Side-chain substitutions in a nanobody designed against a Lentzea peptidase inhibitor

The target is a family I36 peptidase inhibitor from Lentzea: MLASRAAALVAGAVMAGSLYAAAPAVAGPVSPAAWSDCPANRFCMWTGVSGTARIIILRVGDADLGVPGPRPEVRSAYNRTAAPWCLYGRTNYMDLIAVVDPGGRENLPPDARVASVRPCP

The starting binder is a nanobody, numbered sequentially along its chain: QVQLQESGGGLVQPGGSLRLSCAASGDISSLSLAGWYRQSPGKQRELVATISSDDIAEHVYSVKGRFTISRENAKNAWYLQMNSLKPEDTGVYYCHAFFSSGSGSWGQGTQVTVSS

Here is the predicted structure of the unmutated complex.
Amino acid sequence: MLASRAAALVAGAVMAGSLYAAAPAVAGPVSPAAWSDCPANRFCMWTGVSGTARIIILRVGDADLGVPGPRPEVRSAYNRTAAPWCLYGRTNYMDLIAVVDPGGRENLPPDARVASVRPCP
Amino acid sequence: QVQLQESGGGLVQPGGSLRLSCAASGDISSLSLAGWYRQSPGKQRELVATISSDDIAEHVYSVKGRFTISRENAKNAWYLQMNSLKPEDTGVYYCHAFFSSGSGSWGQGTQVTVSS
């Protein structure tokens, strides 16, 4: 079976769901607020409020958003999947902090620490 | 359309207990996630606890160990047992359900007041 993920260079994390994670550690130019940058049938998070700054696009859960690192400071989310998604303050889906229902666009409190996310069990 | 109704709110002293009930009318066989939220005066509605159709319960940190969400499959109902109540727990409590059919439903809310 050919699992040819973009295993080439060490740059950037590639998570399940065929979209790559944002590049690490760079506070370069970012798109304006663009909730529509979240593809259909995906769960999206941003490091800015209201869908601004760096986007993170997920198809499946992520038990540790800090891998490969650094952990993004998640400030907003948009759920374009069909299931509720649960956001957790610790890795491995511990310490529930929020639920984002399908279609929901949410700004997280500035003190929220999101370390893992998944479709709610 | 499923309708949700909360009951069990009231006035209680700090350290006391209350049990909230959420009764659903209609067919909840497509229930995906049930939950409880609360809203304190002047604040946004916040999550308290969730329970899945597989009875996986989760609680936010501020209530863990004091509150317990549970579900009665046969009665179209879920509950929030609230022990060791604190004044910070005062607010309107809402039950919520999300269905795999793509819809969600909210109750009208029940007041919980914790004061001496």

All structures and binding outcomes described here are computational predictions, and none comes from an assay.

The first variant carries Phe98→Leu in the binder's CDR3, where the phenylalanine rests against target Pro84, Asp101 and Pro102. It is predicted to bind less avidly than the starting design, which is retained. Leucine reaches the same three residues, so the contacts alone do not explain the decline.

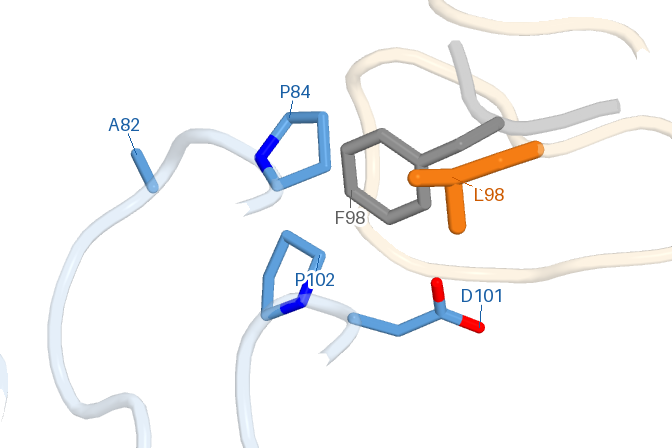
Phe98→Leu beside target Ala82, Pro84, Asp101 and Pro102, with the old side chain in gray, the new one in orange and the target's residues in blue. In every panel, a dashed line is a polar contact in that particular model; the text goes by what most predictions agree on, which may be fewer bonds.

Glu58→Trp replaces a CDR2 residue that hydrogen-bonds to target Tyr88, packs against Tyr88 and Pro121, and forms a salt bridge with Arg118. Placed in the starting design, it shifts predicted binding very unfavorably and is discarded. No reliable bound arrangement emerges. Tryptophan is bulky and uncharged, and probably cannot stand in for a carboxylate that both accepts hydrogen bonds and pairs with arginine.

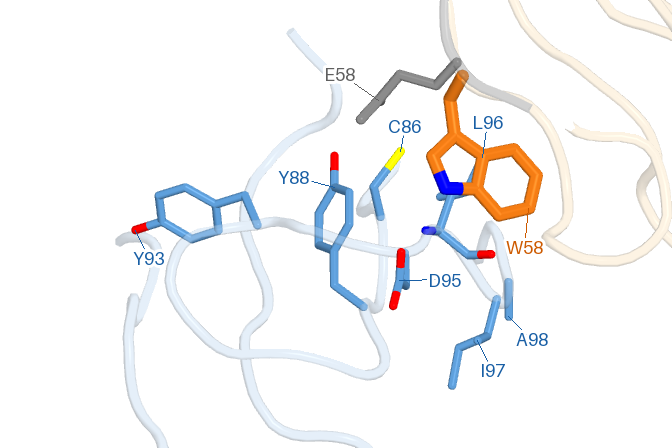
Glu58→Trp, laid onto the earlier design's pose, with target residues including Tyr88, Tyr93, Asp95 and Leu96.

Ser30→Gly in CDR1 and Gly104→Ile in CDR3 alter two binder residues with no lasting target contact. Predicted binding after these substitutions is stronger, and the variant becomes the best design so far. Gly30 remains out of contact, while Ile104 lies against target Asp101. That added packing is a plausible cause, although neither substitution is tested alone.

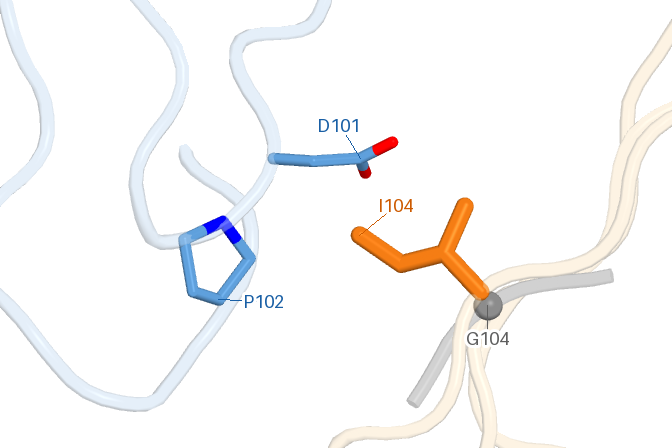
Gly104→Ile with target Asp101 and Pro102.

Ser52→Ala removes the hydroxyl from a CDR2 residue that only grazes target Pro121. If the binder takes on this substitution, its engagement is expected to be impaired, so serine stays. Alanine grazes the same proline, but binder Ile56 loses its packing there, and binder Lys64 gains a salt bridge with target Asp95. The binder may settle differently, with the new ion pair failing to compensate for the lost packing.

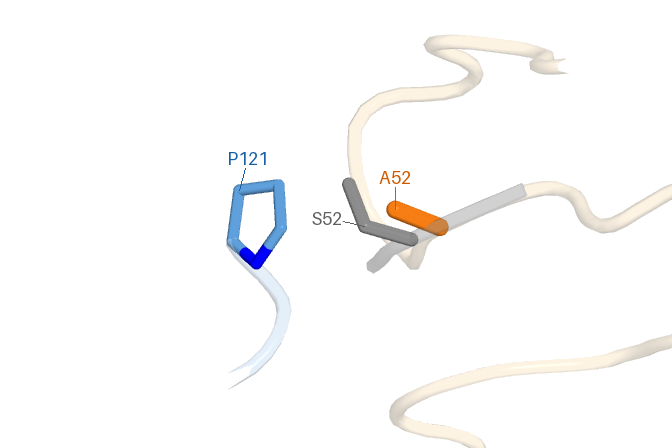
Ser52→Ala with target Pro121.

Phe98→Met and Ile104→Leu are made together in CDR3, where the phenylalanine now contacts target Pro84 and Pro102 and the isoleucine contacts Asp101. The pair is predicted to reduce affinity greatly and is not kept. The complex cannot be modelled with confidence. Both replacements are hydrophobic, which suggests that shape matters here as well as hydrophobicity, but their effects cannot be separated.

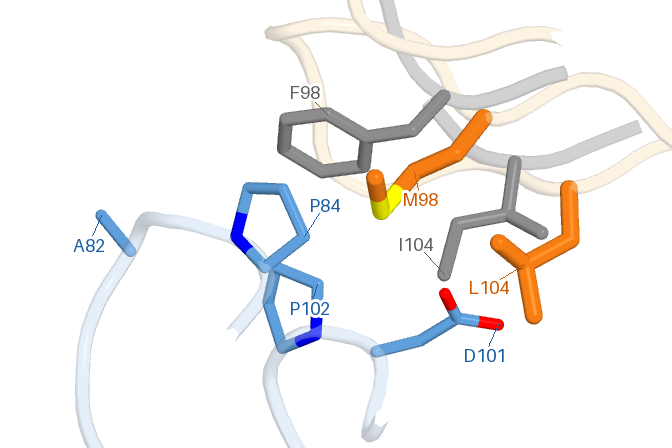
Phe98→Met and Ile104→Leu with target Ala82, Pro84, Asp101 and Pro102.

Ser52→Arg puts a long, positive side chain in place of the binder serine at the edge of target Pro121. Grafting it onto the best design so far loosens the predicted grip, and it is dropped. The arginine packs against Pro121 but sits near target Arg118, where like charges may repel. Binder Gln44 and His96 gain packing on target Asn107 and Asp101, respectively, while binder Leu33, Leu47 and Ile56 lose theirs on target Pro84, Val99 and Pro121. The disturbance thus appears to spread across the interface.

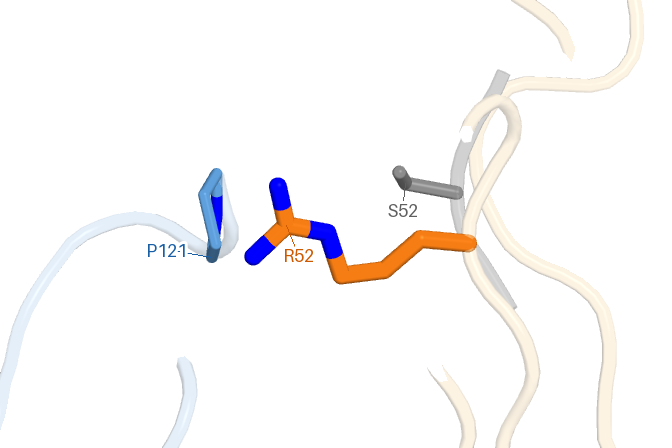
Ser52→Arg with target Pro121.

Leu33→Phe enlarges a CDR1 residue that sits against target Pro84, Val99 and Cys120, and Phe98→Tyr adds a hydroxyl to the CDR3 ring contacting target Pro84 and Pro102. This variant is expected to bind far less avidly than the best design so far and is set aside. It yields no dependable model of the complex. Since both positions meet target Pro84, crowding is possible, though either substitution could be responsible.

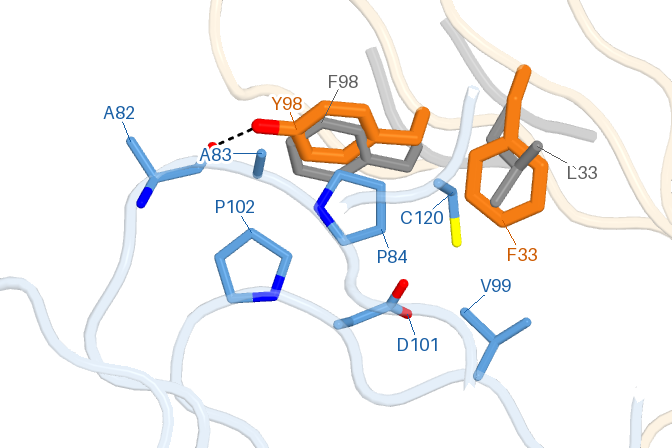
Leu33→Phe and Phe98→Tyr with target residues including Pro84, Val99, Pro102 and Cys120.

Phe98→Val exchanges the binder's ring, which lies on target Pro84 and Pro102, for a short, branched side chain. It shifts predicted binding favorably and is carried forward. Valine keeps both proline contacts, so an aromatic ring is not required. Smaller size alone is an unlikely explanation, because leucine did worse than phenylalanine, albeit in the starting design. Valine's branching next to the backbone may suit this site particularly well.

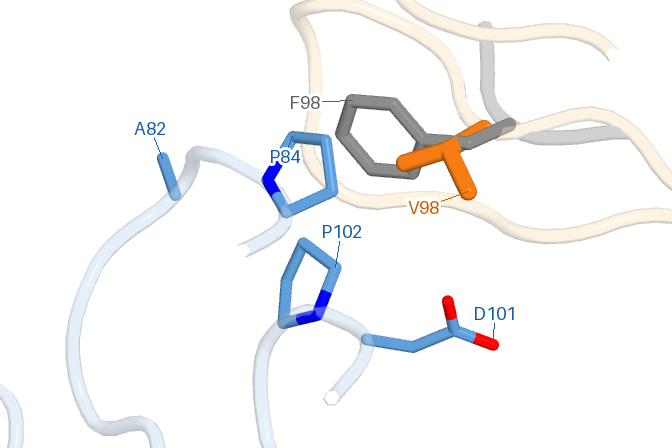
Phe98→Val with target Ala82, Pro84, Asp101 and Pro102.

Thr50→Gln in CDR2 and Ser100→Thr in CDR3 change two marginal contacts, the first with target Leu96 and Val99 and the second with target Ala82. Modelled binding is much weaker, and neither substitution is kept. Gln50 packs against Leu96, while Thr100 still only brushes Ala82. A polar amide beside a hydrophobic patch could be costly to strip of water, but this variant does not isolate that effect.

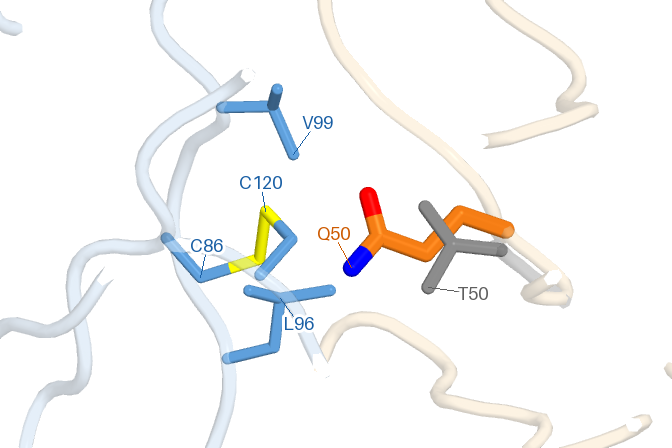
Thr50→Gln with target Cys86, Leu96, Val99 and Cys120.

The next variant combines Ser52→Gly and Ile56→Val in CDR2 with Gly102→Ala in CDR3. Beforehand, the serine grazes target Pro121, the isoleucine packs against it, and the glycine lightly meets target Ala82 and Pro102. With all three, the binder's engagement is expected to be enhanced, making this the best design so far. Gly52 and Val56 preserve the earlier contacts, and the methyl group of binder Ala102 now fits against target Ala82 and Pro102. Filling that small space may help, although the gain belongs to the three substitutions jointly.

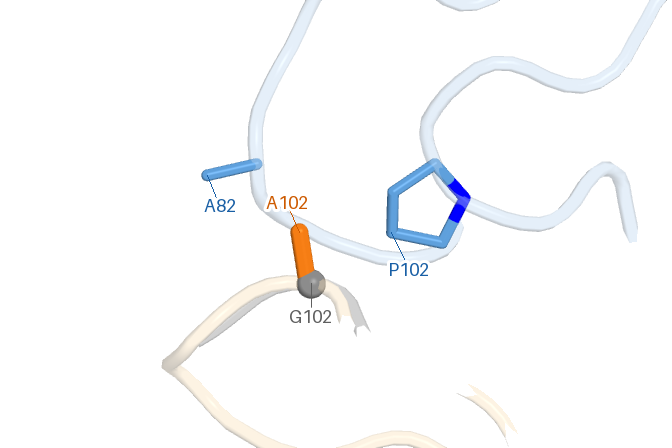
Binder Gly102→Ala with target Ala82 and Pro102.

Ala34→Ser in CDR1 and Asp54→Glu in CDR2 involve binder residues that make no consistent contact with the target. The pair is predicted to be roughly neutral for affinity and is not adopted. Neither new side chain engages the target, as might be expected of conservative changes outside the contact surface.

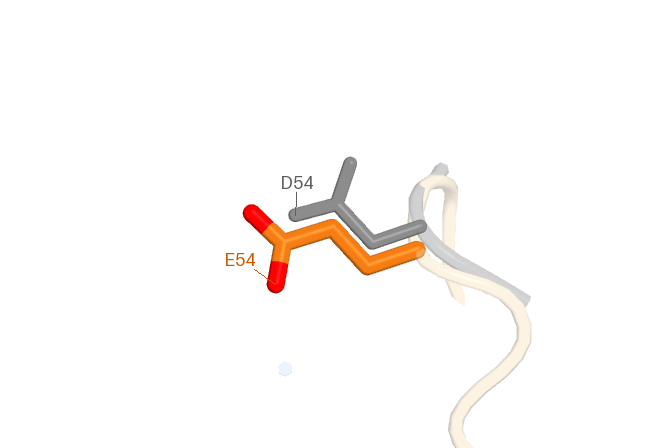
Asp54→Glu, with no target residue close enough to be drawn.

Gly52→Arg and Val56→Ala alter the CDR2 residues that, respectively, skim and pack against target Pro121. Grafting them onto the best design so far greatly loosens its predicted grip, so both are rejected. Arg52 packs against Pro121 and hydrogen-bonds to its backbone, but Ala56 falls out of contact, and binder Glu58 loses its salt bridge with target Arg118. These losses seem to outweigh the new hydrogen bond.

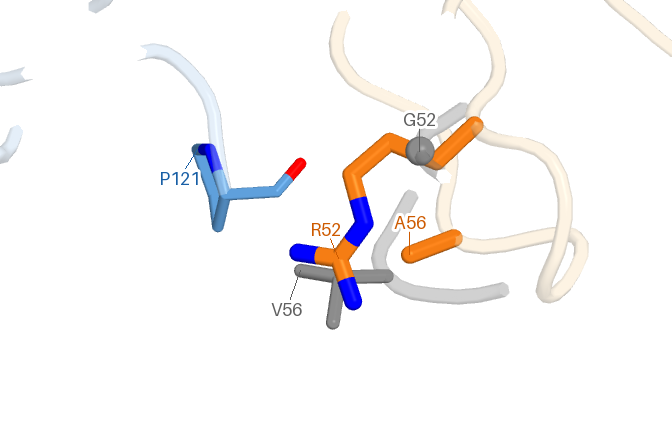
Gly52→Arg and Val56→Ala with target Pro121.

Gly52→Ala and Val56→Ile each add one carbon to those same binder residues beside target Pro121. The variant is predicted to bind less avidly than the best design so far, which stands. Ala52 touches the proline only lightly, and Ile56 no longer holds a contact. Binder Glu58 gains packing on target Leu96 but loses the salt bridge with Arg118. Ile56 also lost its contact in the earlier Ala52 variant, suggesting that alanine here disturbs how CDR2 sits.

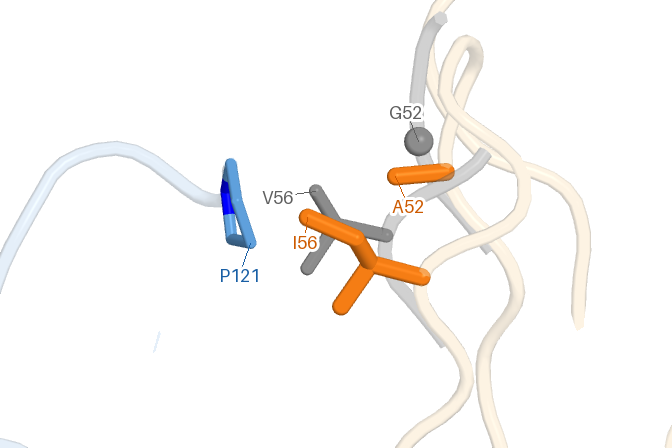
Gly52→Ala and Val56→Ile with target Pro121.

His96→Thr and Phe99→Ile both fall in CDR3. The histidine hydrogen-bonds to and packs against target Asp101, whereas the phenylalanine has no stable target contact. Together they shift predicted binding very unfavorably and are discarded. The binder's placement becomes uncertain. Threonine may be too short to reach the aspartate, although replacing binder Phe99 could also alter the loop's shape.

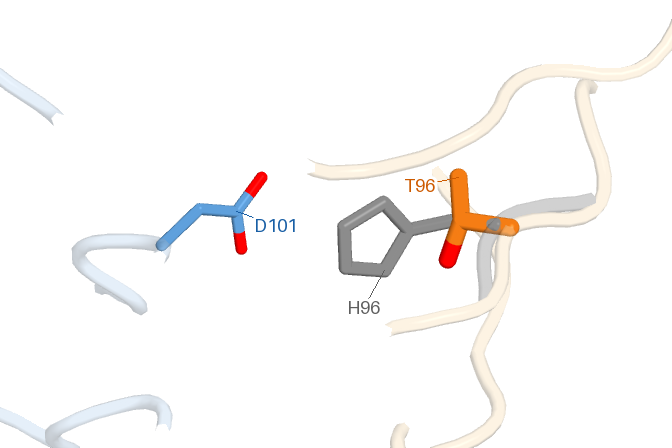
His96→Thr, laid onto the earlier design's pose, with target Asp101.

Ser100→Thr, Ala102→Gly and Ser103→Arg are introduced together in CDR3. Of the original residues, only the alanine is in regular contact, with target Ala82 and Pro102. Predicted binding is weaker, and the substitutions are not retained. Binder Gly102 meets those two residues only faintly, Thr100 brushes target Ala82, and Arg103 finds no partner. The result is consistent with a useful methyl group at binder position 102, without proving it.

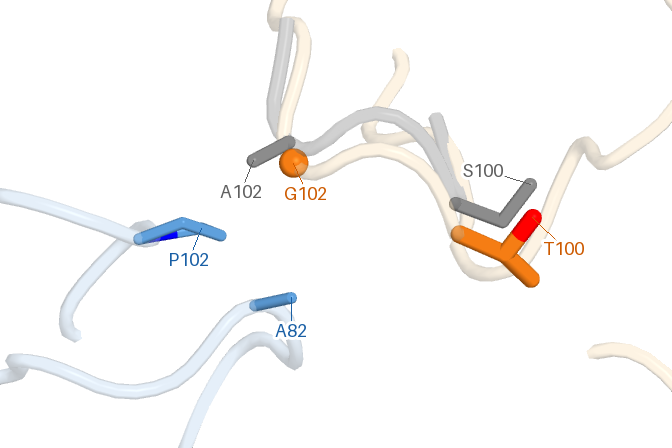
Binder Ala102→Gly and Ser100→Thr with target Ala82 and Pro102.

Thr50→Phe and His59→Phe change two CDR2 residues that lightly touch target Leu96, with the threonine also brushing Val99. If the binder takes on both, its engagement is expected to be about the same, so the best design so far is unchanged. Phe50 packs against target Cys86, Leu96, Val99 and Cys120, while Phe59 remains peripheral. Contact with target Pro121 passes from binder Val56 to Asp54. The ring appears to suit this nonpolar patch, but the rearrangement may offset any benefit.

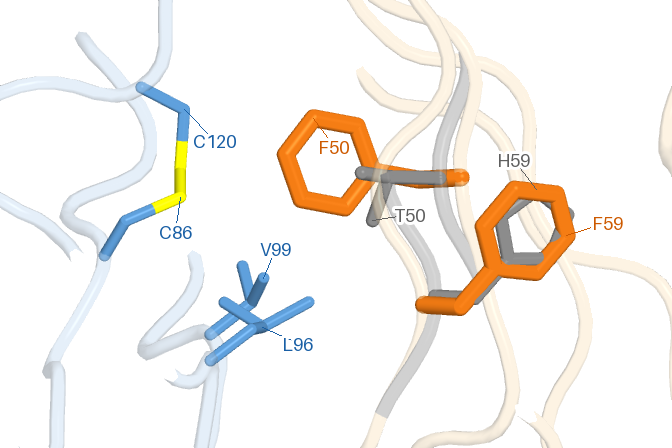
Thr50→Phe and His59→Phe, with the old binder laid onto the new pose, beside target Cys86, Leu96, Val99 and Cys120.

Leu33→Phe, Val56→Tyr and Val98→Glu replace three aliphatic binder residues. Leu33 contacts target Pro84, Val99 and Cys120, Val56 contacts Pro121, and Val98 contacts Pro84 and Pro102. The combination is predicted to reduce affinity greatly and is rejected. No trustworthy bound structure is obtained. The rings may crowd the interface, and the glutamate could be repelled by target Asp101, but no single substitution can be blamed.

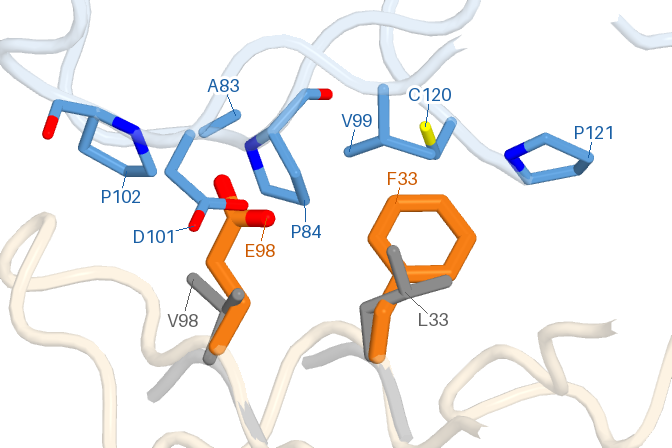
Leu33→Phe and Val98→Glu, laid onto the earlier design's pose, with target residues including Pro84, Val99, Asp101, Pro102 and Cys120.

The best design overall carries Ser30→Gly, Ser52→Gly, Ile56→Val, Phe98→Val, Gly102→Ala and Gly104→Ile. It is predicted to bind far better than the starting nanobody, with a confidently modelled interface.

Its sequence is: QVQLQESGGGLVQPGGSLRLSCAASGDISGLSLAGWYRQSPGKQRELVATIGSDDVAEHVYSVKGRFTISRENAKNAWYLQMNSLKPEDTGVYYCHAVFSSASISWGQGTQVTVSS

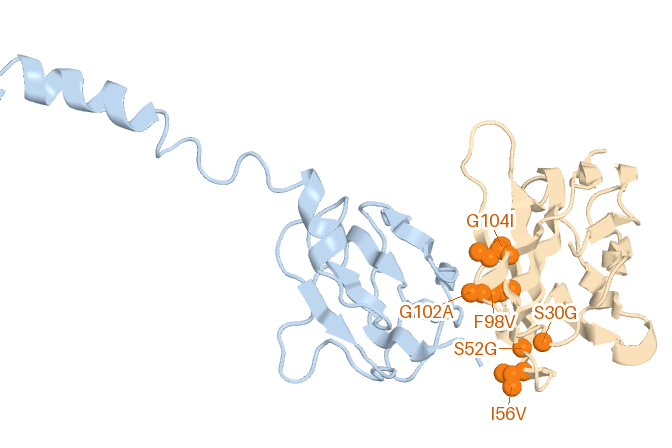
The whole final complex, with the target in pale blue, the binder in pale orange and the side chains that differ from the start as orange spheres.

Against this target, the predictions favor compact aliphatic side chains accompanied by two polar anchors. Binder Glu58 supplies a carboxylate for target Tyr88 and Arg118, and binder His96 supplies a hydrogen bond to target Asp101. Binder Leu33 covers target Pro84, Val99 and Cys120, while framework Leu47, which is never varied, covers target Leu96, Ala98 and Val99. Valine is the preferred residue among those tried at binder position 98, against target Pro84 and Pro102. With support only from combined substitutions, the predictions also favor binder Ala102 against target Ala82 and Pro102, Ile104 against target Asp101, and Gly52 with Val56 beside target Pro121.

The predictions disfavor tryptophan at binder position 58, alanine or arginine at 52, and leucine at 98. Phenylalanine at binder position 33, glutamine at 50, threonine at 96, and methionine, tyrosine or glutamate at 98 also warrant caution, though each appears only alongside other substitutions. Added contact is not sufficient for better predicted binding, especially when it displaces the packing on target Pro121 or the salt bridge with target Arg118.